# Designing a minibinder against a DUF4262 protein

A phenylalanine on one helix was the most distinctive residue of this site, an aromatic ring among aliphatic neighbours. The target was a DUF4262 domain-containing protein from Mycolicibacterium, and the binder was a 71-residue miniprotein. All structures and outcomes here came from computation, and none from experiment.

Target sequence: MSQDDGVDVKAFIAHTVQRLRFEIAENGWTTVAVLPTAADPDVRYVYTVGLTTIGQPELAIYGVPASVAKQLLDTLARRLIDRGAGPAPGERFPEVVGGGLELAAMPMTDSRDLLLVNCLYAQWSAVQIVWPDAAGRLPWEPGCALSSAAQPLRGTAPAKT

Starting binder: NKKTLELKPKGSDVPWKAKLSLKPVDEYSFLLKVDETVEGKPGTRYLYIYILDKDFKVPENPTYDSGFEDD

The two are predicted to dock like this:
Amino acid sequence: MSQDDGVDVKAFIAHTVQRLRFEIAENGWTTVAVLPTAADPDVRYVYTVGLTTIGQPELAIYGVPASVAKQLLDTLARRLIDRGAGPAPGERFPEVVGGGLELAAMPMTDSRDLLLVNCLYAQWSAVQIVWPDAAGRLPWEPGCALSSAAQPLRGTAPAKT
Amino acid sequence: NKKTLELKPKGSDVPWKAKLSLKPVDEYSFLLKVDETVEGKPGTRYLYIYILDKDFKVPENPTYDSGFEDD
């Protein structure tokens, strides 16, 4: 079977989905990193796969190095599982990052990026975990120093933050 | 066609179609070529997909060329 001429994509994805199901059964969820390449150097995000099975939205975070992103999402996923409820729109999460900064939850209205979730589940939802600038301002708050390119928003900014 | 997989997002995102090609890299990672139309505009994305297990750390600076020798 040639690795350079065209893998059977449907079979590969089916096998990958089977592996994901085993990982989810053992560990509750897994994380998938999408890393930059020379062709698309600006693409960087991490998302969970498996929280849907226990009735929670998947979590995604953009613009953060993958090892840090995995740590943040795993911490948040554990906290949300322990409390028995997914994040509320606009909910703030203190004490996940340092310096008195808070992450925020934004429901995703555009979840096209979470390709492996789409391959695994027929019905699912996702929440983007959004990080602030150094002064603690979220991208939708006035004066945020982050450019829109630093952290693309894949949902609608919460009204009451 | 076994060389690609067509994909739509679940729900009502009608303007998106994607055709996926891939190249395995190792046990936990693969390169993905996404040929897509988004709101009527064609584009191509090259993604390095890494499926993390609980004890594995992701390389911080992958320097992959796309790995696809395509047009």
């Amino acid at each position: 079977m040639s690795q350079d001429d065209g893998v059977d994509v449907k079979a590969f994805i089916a096998h990958t989905v089977q592996r994901l199901r085993f990982e989810i059964a053992e560990n509750g969820w897994t994380t998938v990193a999408v890393l930059p390449t020379a062709a698309d150097p600006d693409v960087r995000y991490v998302y969970t796969v498996g929280l849907t099975t226990i009735g929670q939205p998947e979590l995604a975070i953009y613009g953060v190095p993958a090892s840090v992103a995995k740590q943040l999402l795993d911490t948040l996923a554990r906290r949300l599982i322990d409390r028995g409820a997914g994040p509320a729109p606009g909910e703030r999460f203190p004490e996940v990052v340092g310096g008195g900064l808070e992450l925020a939850a934004m429901p995703m209205t555009d979840s096209r990026d979470l390709l492996l979730v789409n391959c695994l589940y027929a019905q699912w939802s996702a929440v983007q975990i959004v990080w602030p600038d150094a002064a603690g301002r979220l991208p939708w708050e006035p004066g945020c120093a982050l450019s829109s390119a630093a952290q693309p928003l894949r949902g609608t900014a919460p009204a009451k933050t | 066609n076994k060389k690609t997989l067509e994909l739509k997002p679940k729900g009502s995102d009608v303007p998106w179609k994607a055709k996926l090609s891939l190249k395995p890299v190792d046990e936990y990672s693969f390169l993905l070529k996404v040929d897509e139309t988004v709101e009527g505009k064609p584009g191509t994305r090259y993604l390095y997909i890494y499926i993390l297990d609980k004890d594995f750390k992701v390389p911080e600076n992958p320097t992959y060329d796309s790995g696809f020798e395509d047009d």

That phenylalanine, target F12, met binder L22, P24 and F30. Nearby, the binder's third strand paired with target T31, A33 and L35, while its N-terminal loop ran from target V9 to N118 and C119. Each mutant carried one mutation in the binder and was compared with the baseline, the best design up to that point.

## The hydrophobic patch around target F12

In the model, P24D rendered the binder no more or less sticky toward the target. Binder P24, in the first strand, had packed against target V7 and F12, whereas the aspartate made no steady contact. Binder V25 took up packing on F12, which may have compensated. The starting design remained the baseline.

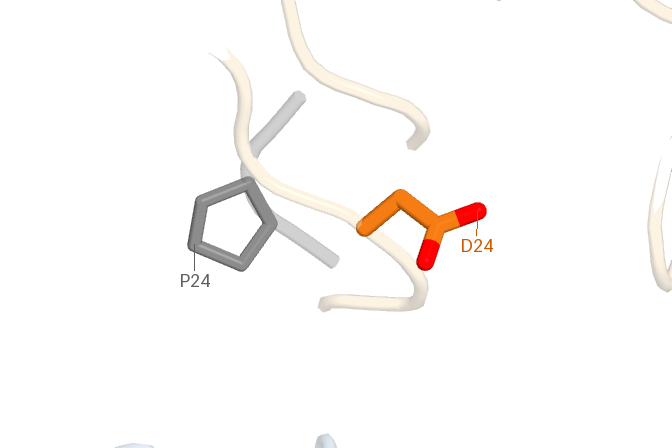
P24D, with the old binder laid onto the new pose, the old side chain gray and the new one orange; target residues, blue in these close-ups, are too distant to appear. In every panel, a dashed line is a polar contact in that particular model; the text counts only contacts that most of the models share.

The predicted effect of L5F was that binding got neither stronger nor weaker. Leucine and phenylalanine at this loop position both packed against target V9, K10 and I13. The surface apparently accommodated a ring, but the ring found no new partner, and the mutation was dropped.

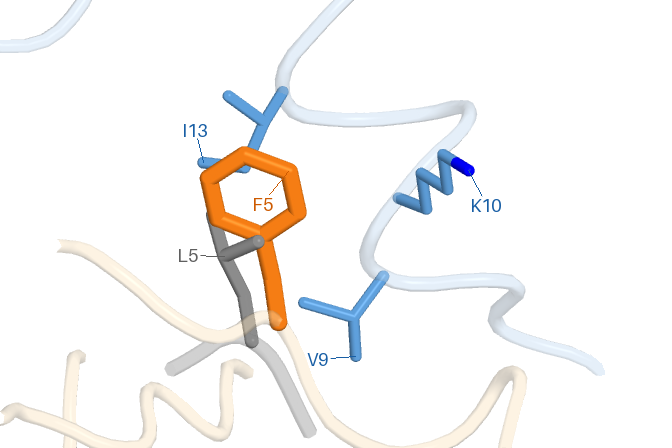
L5F beside target V9, K10 and I13.

## The third strand and the surrounding loops

R45P left the binder a far weaker one by prediction, and it was rejected. Binder R45, in the third strand, had formed a salt bridge with target D113, and the mutant could not be placed reliably on the target. Proline removes both the positive charge and the backbone NH, and it fits poorly within strands. Either the lost ion pair or a distorted strand could have been responsible.

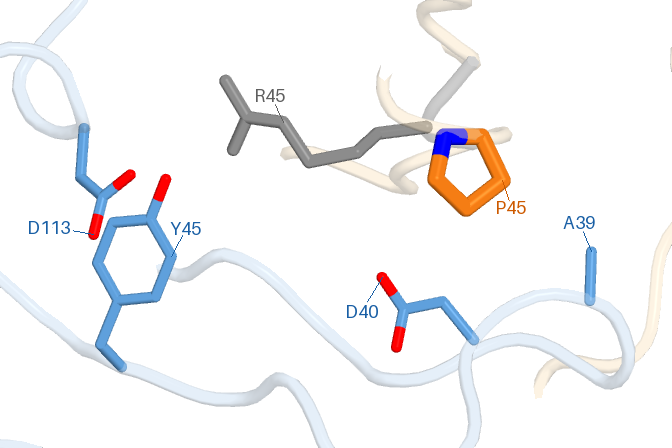
R45P with target A39, D40, Y45 and D113.

The K3R mutant was expected to bind about as strongly as the baseline and was not kept. The binder's lysine had only grazed target D5, V7 and V9, and arginine grazed the same residues plus G6. Exchanging two long, positive side chains at the fringe seemed to matter little.

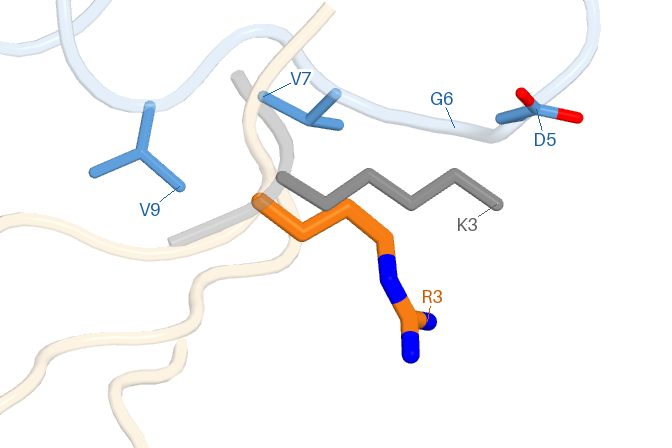
K3R near target D5, G6, V7 and V9.

P62Y made the modelled binder about as sticky as before, so the baseline stood. The proline, in the binder's C-terminal loop, had rested on target L35, while tyrosine found no lasting partner. Contacts in the N-terminal loop were reshuffled, with both gains and losses. This proline's packing therefore appeared dispensable.

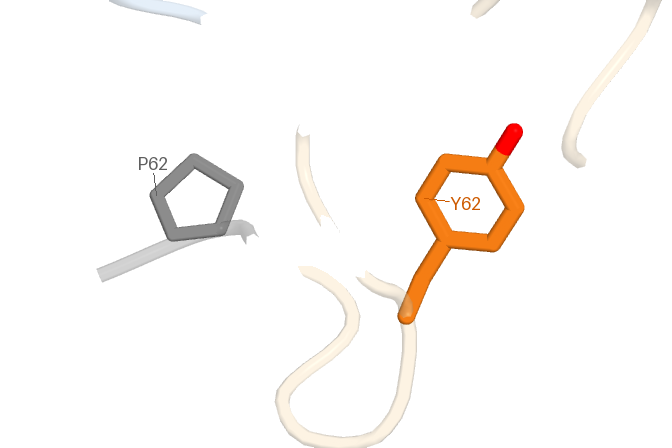
P62Y, with the old binder laid onto the new pose and no target residue near enough to draw.

With V38A, predicted binding grew neither stronger nor weaker, and valine stayed. In the binder's second strand, V38 had packed against target R112, which the shorter alanine scarcely reached. Arginine's aliphatic stem can support hydrophobic packing, but this contact seemed to contribute little.

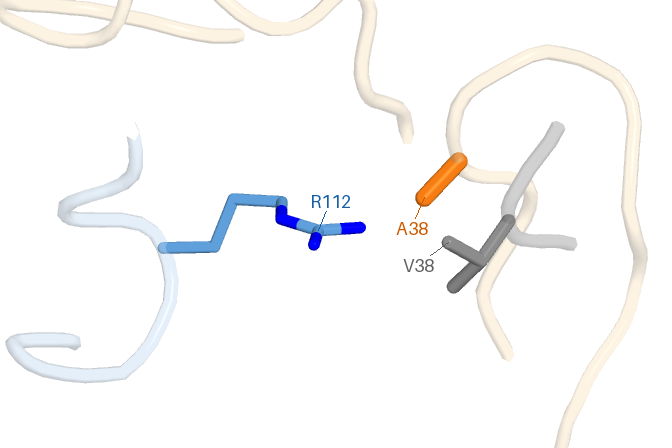
V38A next to target R112.

Y28F left the binder a stronger one in the prediction and became the new baseline. Both rings at this loop position only brushed target R19, so the direct contacts did not explain the gain from removing a hydroxyl. Elsewhere, binder S12 gained packing and a hydrogen bond at target S111, while binder Y46 lost a hydrogen bond to target T37. The benefit may have come from a small adjustment of the pose.

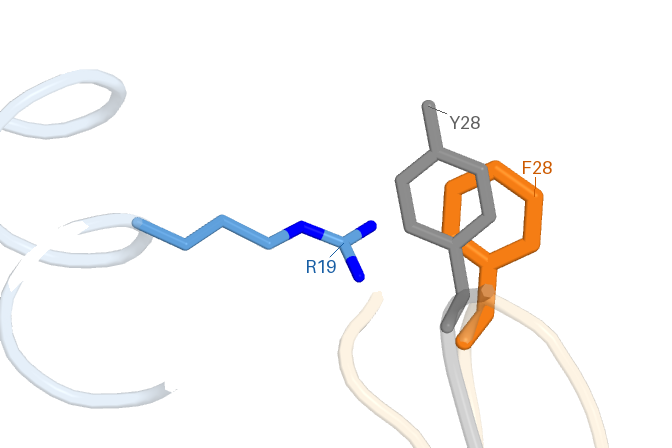
Y28F next to target R19.

The L52A mutant was predicted to bind about as well as the Y28F baseline and was not adopted. Alanine, in the third strand, gave up leucine's packing on target A33 but still touched T31 and K70. It also preserved the backbone hydrogen bonds to target T30 and T31, suggesting that the main chain mattered more here than side-chain bulk.

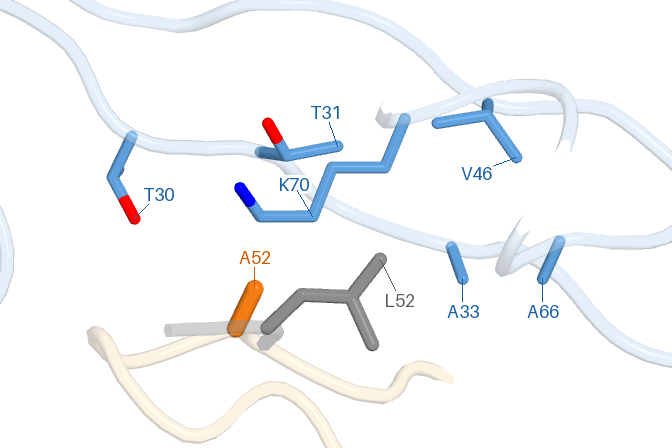
L52A among target T30, T31, A33, V46, A66 and K70.

## The N-terminal loop and target N118 and C119

In the model, L5Y rendered the binder stickier, and Y28F+L5Y became the baseline. Tyrosine kept leucine's packing on target K10 and I13 and also reached C119, bridging two helices. Further along the loop, binder K8 gained a hydrogen bond to the backbone of target N118, and binder K10 shifted from N118 and A122 to W124. Phenylalanine had not reached C119, so tyrosine's extra length plausibly helped, although the two rings were tested on different baselines.

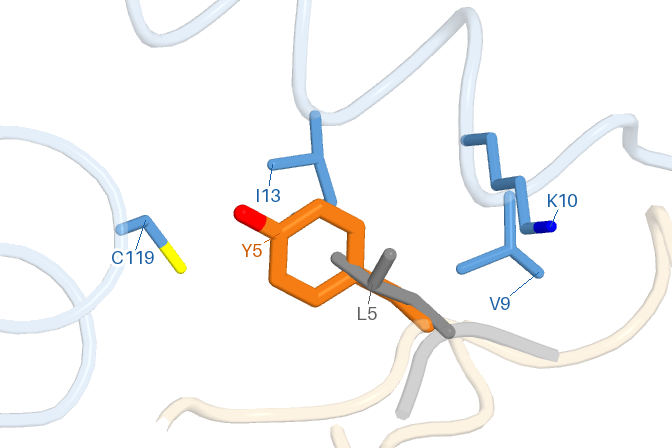
L5Y with target V9, K10, I13 and C119.

The predicted effect of D13K was weaker binding, and the mutation was discarded. The binder's loop aspartate had lain against target T109, but lysine held no stable contact. Binder Y5 also lost target C119, and binder K8 lost its bond to the backbone of target N118. A longer side chain of opposite charge may have unsettled the whole loop.

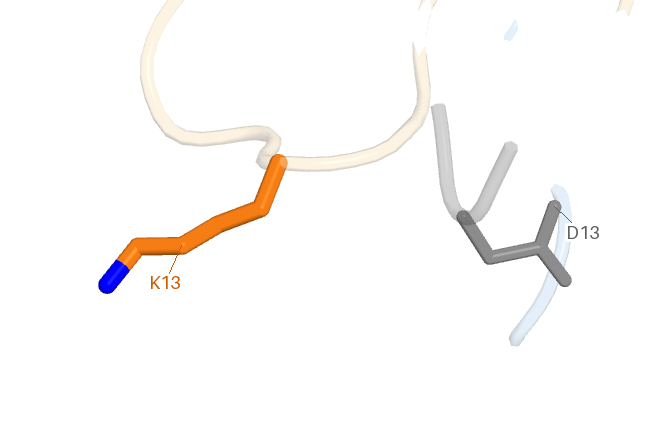
D13K, with the old binder laid onto the new pose and no target residue within drawing distance.

K8S left a much weaker binder, as computed, and lysine was retained. Its side chain had hydrogen-bonded to the backbone of target N118 and packed on A122. Serine kept only the bond made by its own main chain to N118, presumably being too short for the rest. The loss spread, as binder Y5 left target C119 and binder G11 lost its backbone pairing with target R112.

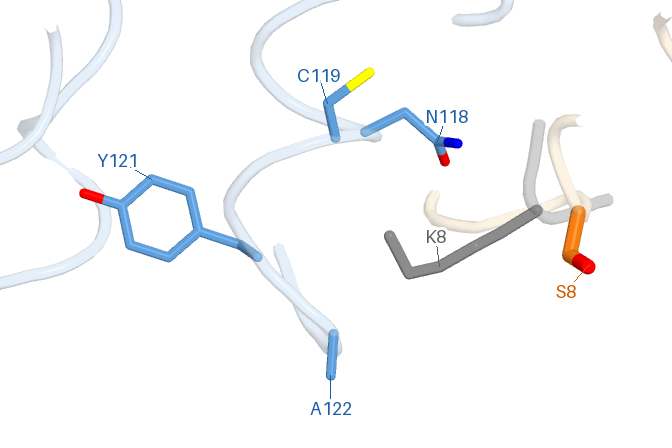
K8S with target N118, C119, Y121 and A122.

## The tail, the strand edge and the loops on either side

The E69K mutant was predicted to bind less strongly and was set aside. Neither residue made steady contact from this position in the binder's tail, so no local interaction explained the result. The distant N-terminal loop again lost the links from binder Y5 to target C119 and from binder K8 to the target N118 backbone. An indirect effect of reversing the charge was possible.

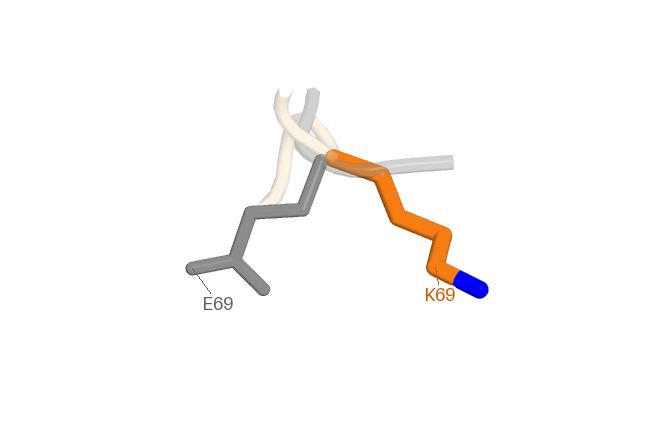
E69K, with no target residue close enough to show.

P59I rendered the binder far less sticky in the prediction and was not carried forward. The loop proline had packed on target L35, and with isoleucine no dependable binding pose emerged. Isoleucine is also hydrophobic, and binder P62 had given up its own L35 contact without penalty. The likelier cause was thus the loss of proline's backbone constraint, which may have shaped the loop.

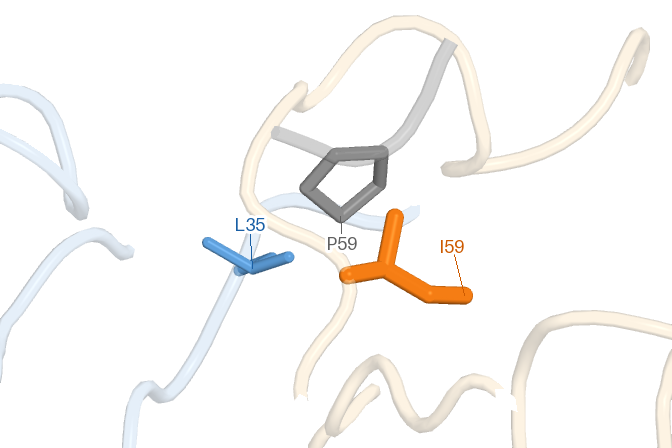
P59I, with the mutant laid onto the earlier design's pose beside target L35.

Under Y50W, binding was expected to get much weaker, so tyrosine stayed. Both residues, in the third strand, made the same backbone hydrogen bonding with target A33, which left the drop unexplained locally. Binder Y5 and K8 once more lost their links to target C119 and the N118 backbone, and binder K10 left target W124. The larger indole may have disturbed how the binder sat.

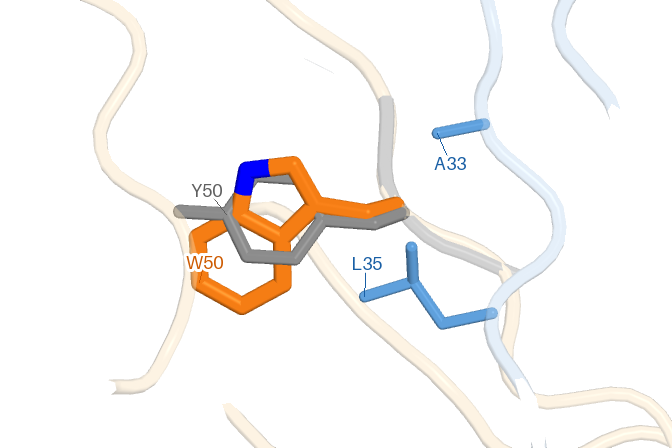
Y50W beside target A33 and L35.

V58I left an equally good binder by prediction, and the baseline was unchanged. The loop valine had only skimmed target S67, whereas isoleucine, one carbon larger, packed on A66. Binder Y46 and T63 both lost contacts with target T37, perhaps cancelling that gain.

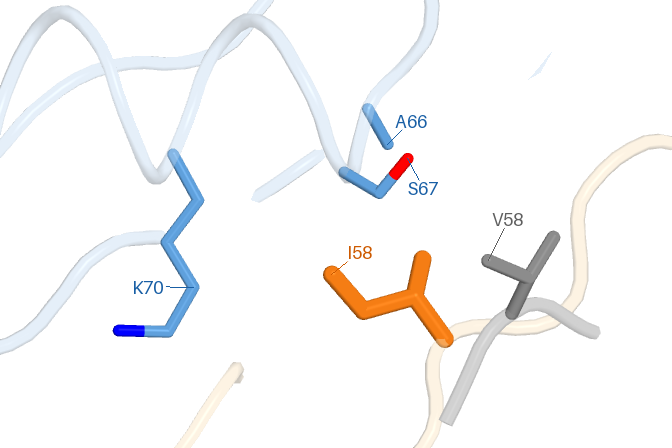
V58I near target A66, S67 and K70.

The G11L mutant was expected to bind far less strongly and was rejected. Binder G11 had paired backbone to backbone with target S111 and R112. Leucine added packing on target W124 but kept only a main-chain hydrogen bond to S111, and the links from binder Y5 to target C119 and from binder K8 to the target N118 backbone disappeared. Glycine can approach closely and adopt backbone angles unfavorable to other residues, which this loop apparently needed.

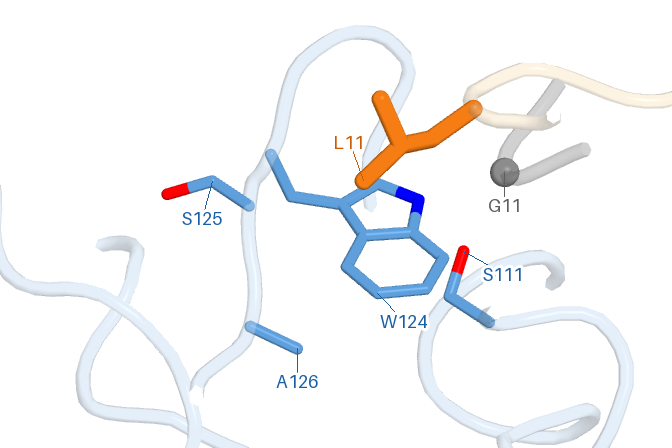
G11L with target S111, W124, S125 and A126.

## What the target wanted from a binder

The best design was Y28F+L5Y. It was predicted to bind far better than the start, with a confidently modelled interface.

Final binder: NKKTYELKPKGSDVPWKAKLSLKPVDEFSFLLKVDETVEGKPGTRYLYIYILDKDFKVPENPTYDSGFEDD

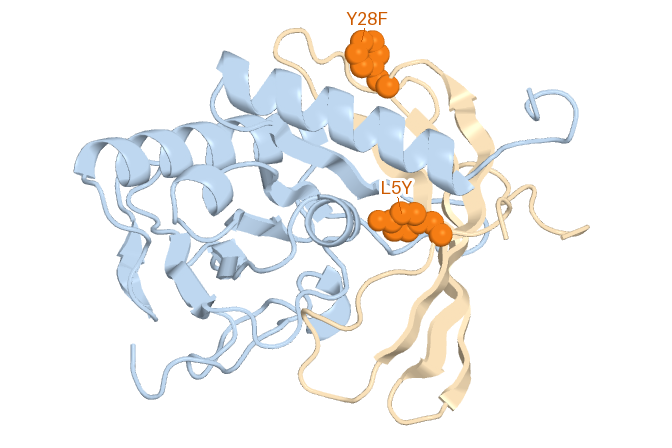
The final complex, with the target pale blue, the binder pale orange and the side chains that differ from the start as orange spheres.

The predictions favored a binder whose third strand paired with target T31, A33 and L35, with tyrosine rather than tryptophan at binder position 50 and R45 facing target D113. Hydrophobic binder L22, F30 and I51 covered the patch that included target F12, I13, L20 and L116, although none of the three was mutated. Phenylalanine was preferred to tyrosine at binder position 28, where it packed on target R19 in the final model.

In the binder's N-terminal loop, the predictions favored tyrosine at 5 to span target I13 and C119, a long hydrogen-bond donor such as lysine at 8 for target N118, and glycine at 11 against target S111 and R112. Binder positions 3, 24, 38, 52, 58 and 62 tolerated the substitutions tried.

The changes to avoid, by these predictions, were putting proline at binder position 45, replacing binder P59, shortening binder K8, adding bulk at binder positions 11 or 50, and turning binder D13 or E69 into lysine. New hydrophobic contacts did not appear to repay the loss of the loop's backbone hydrogen bonds.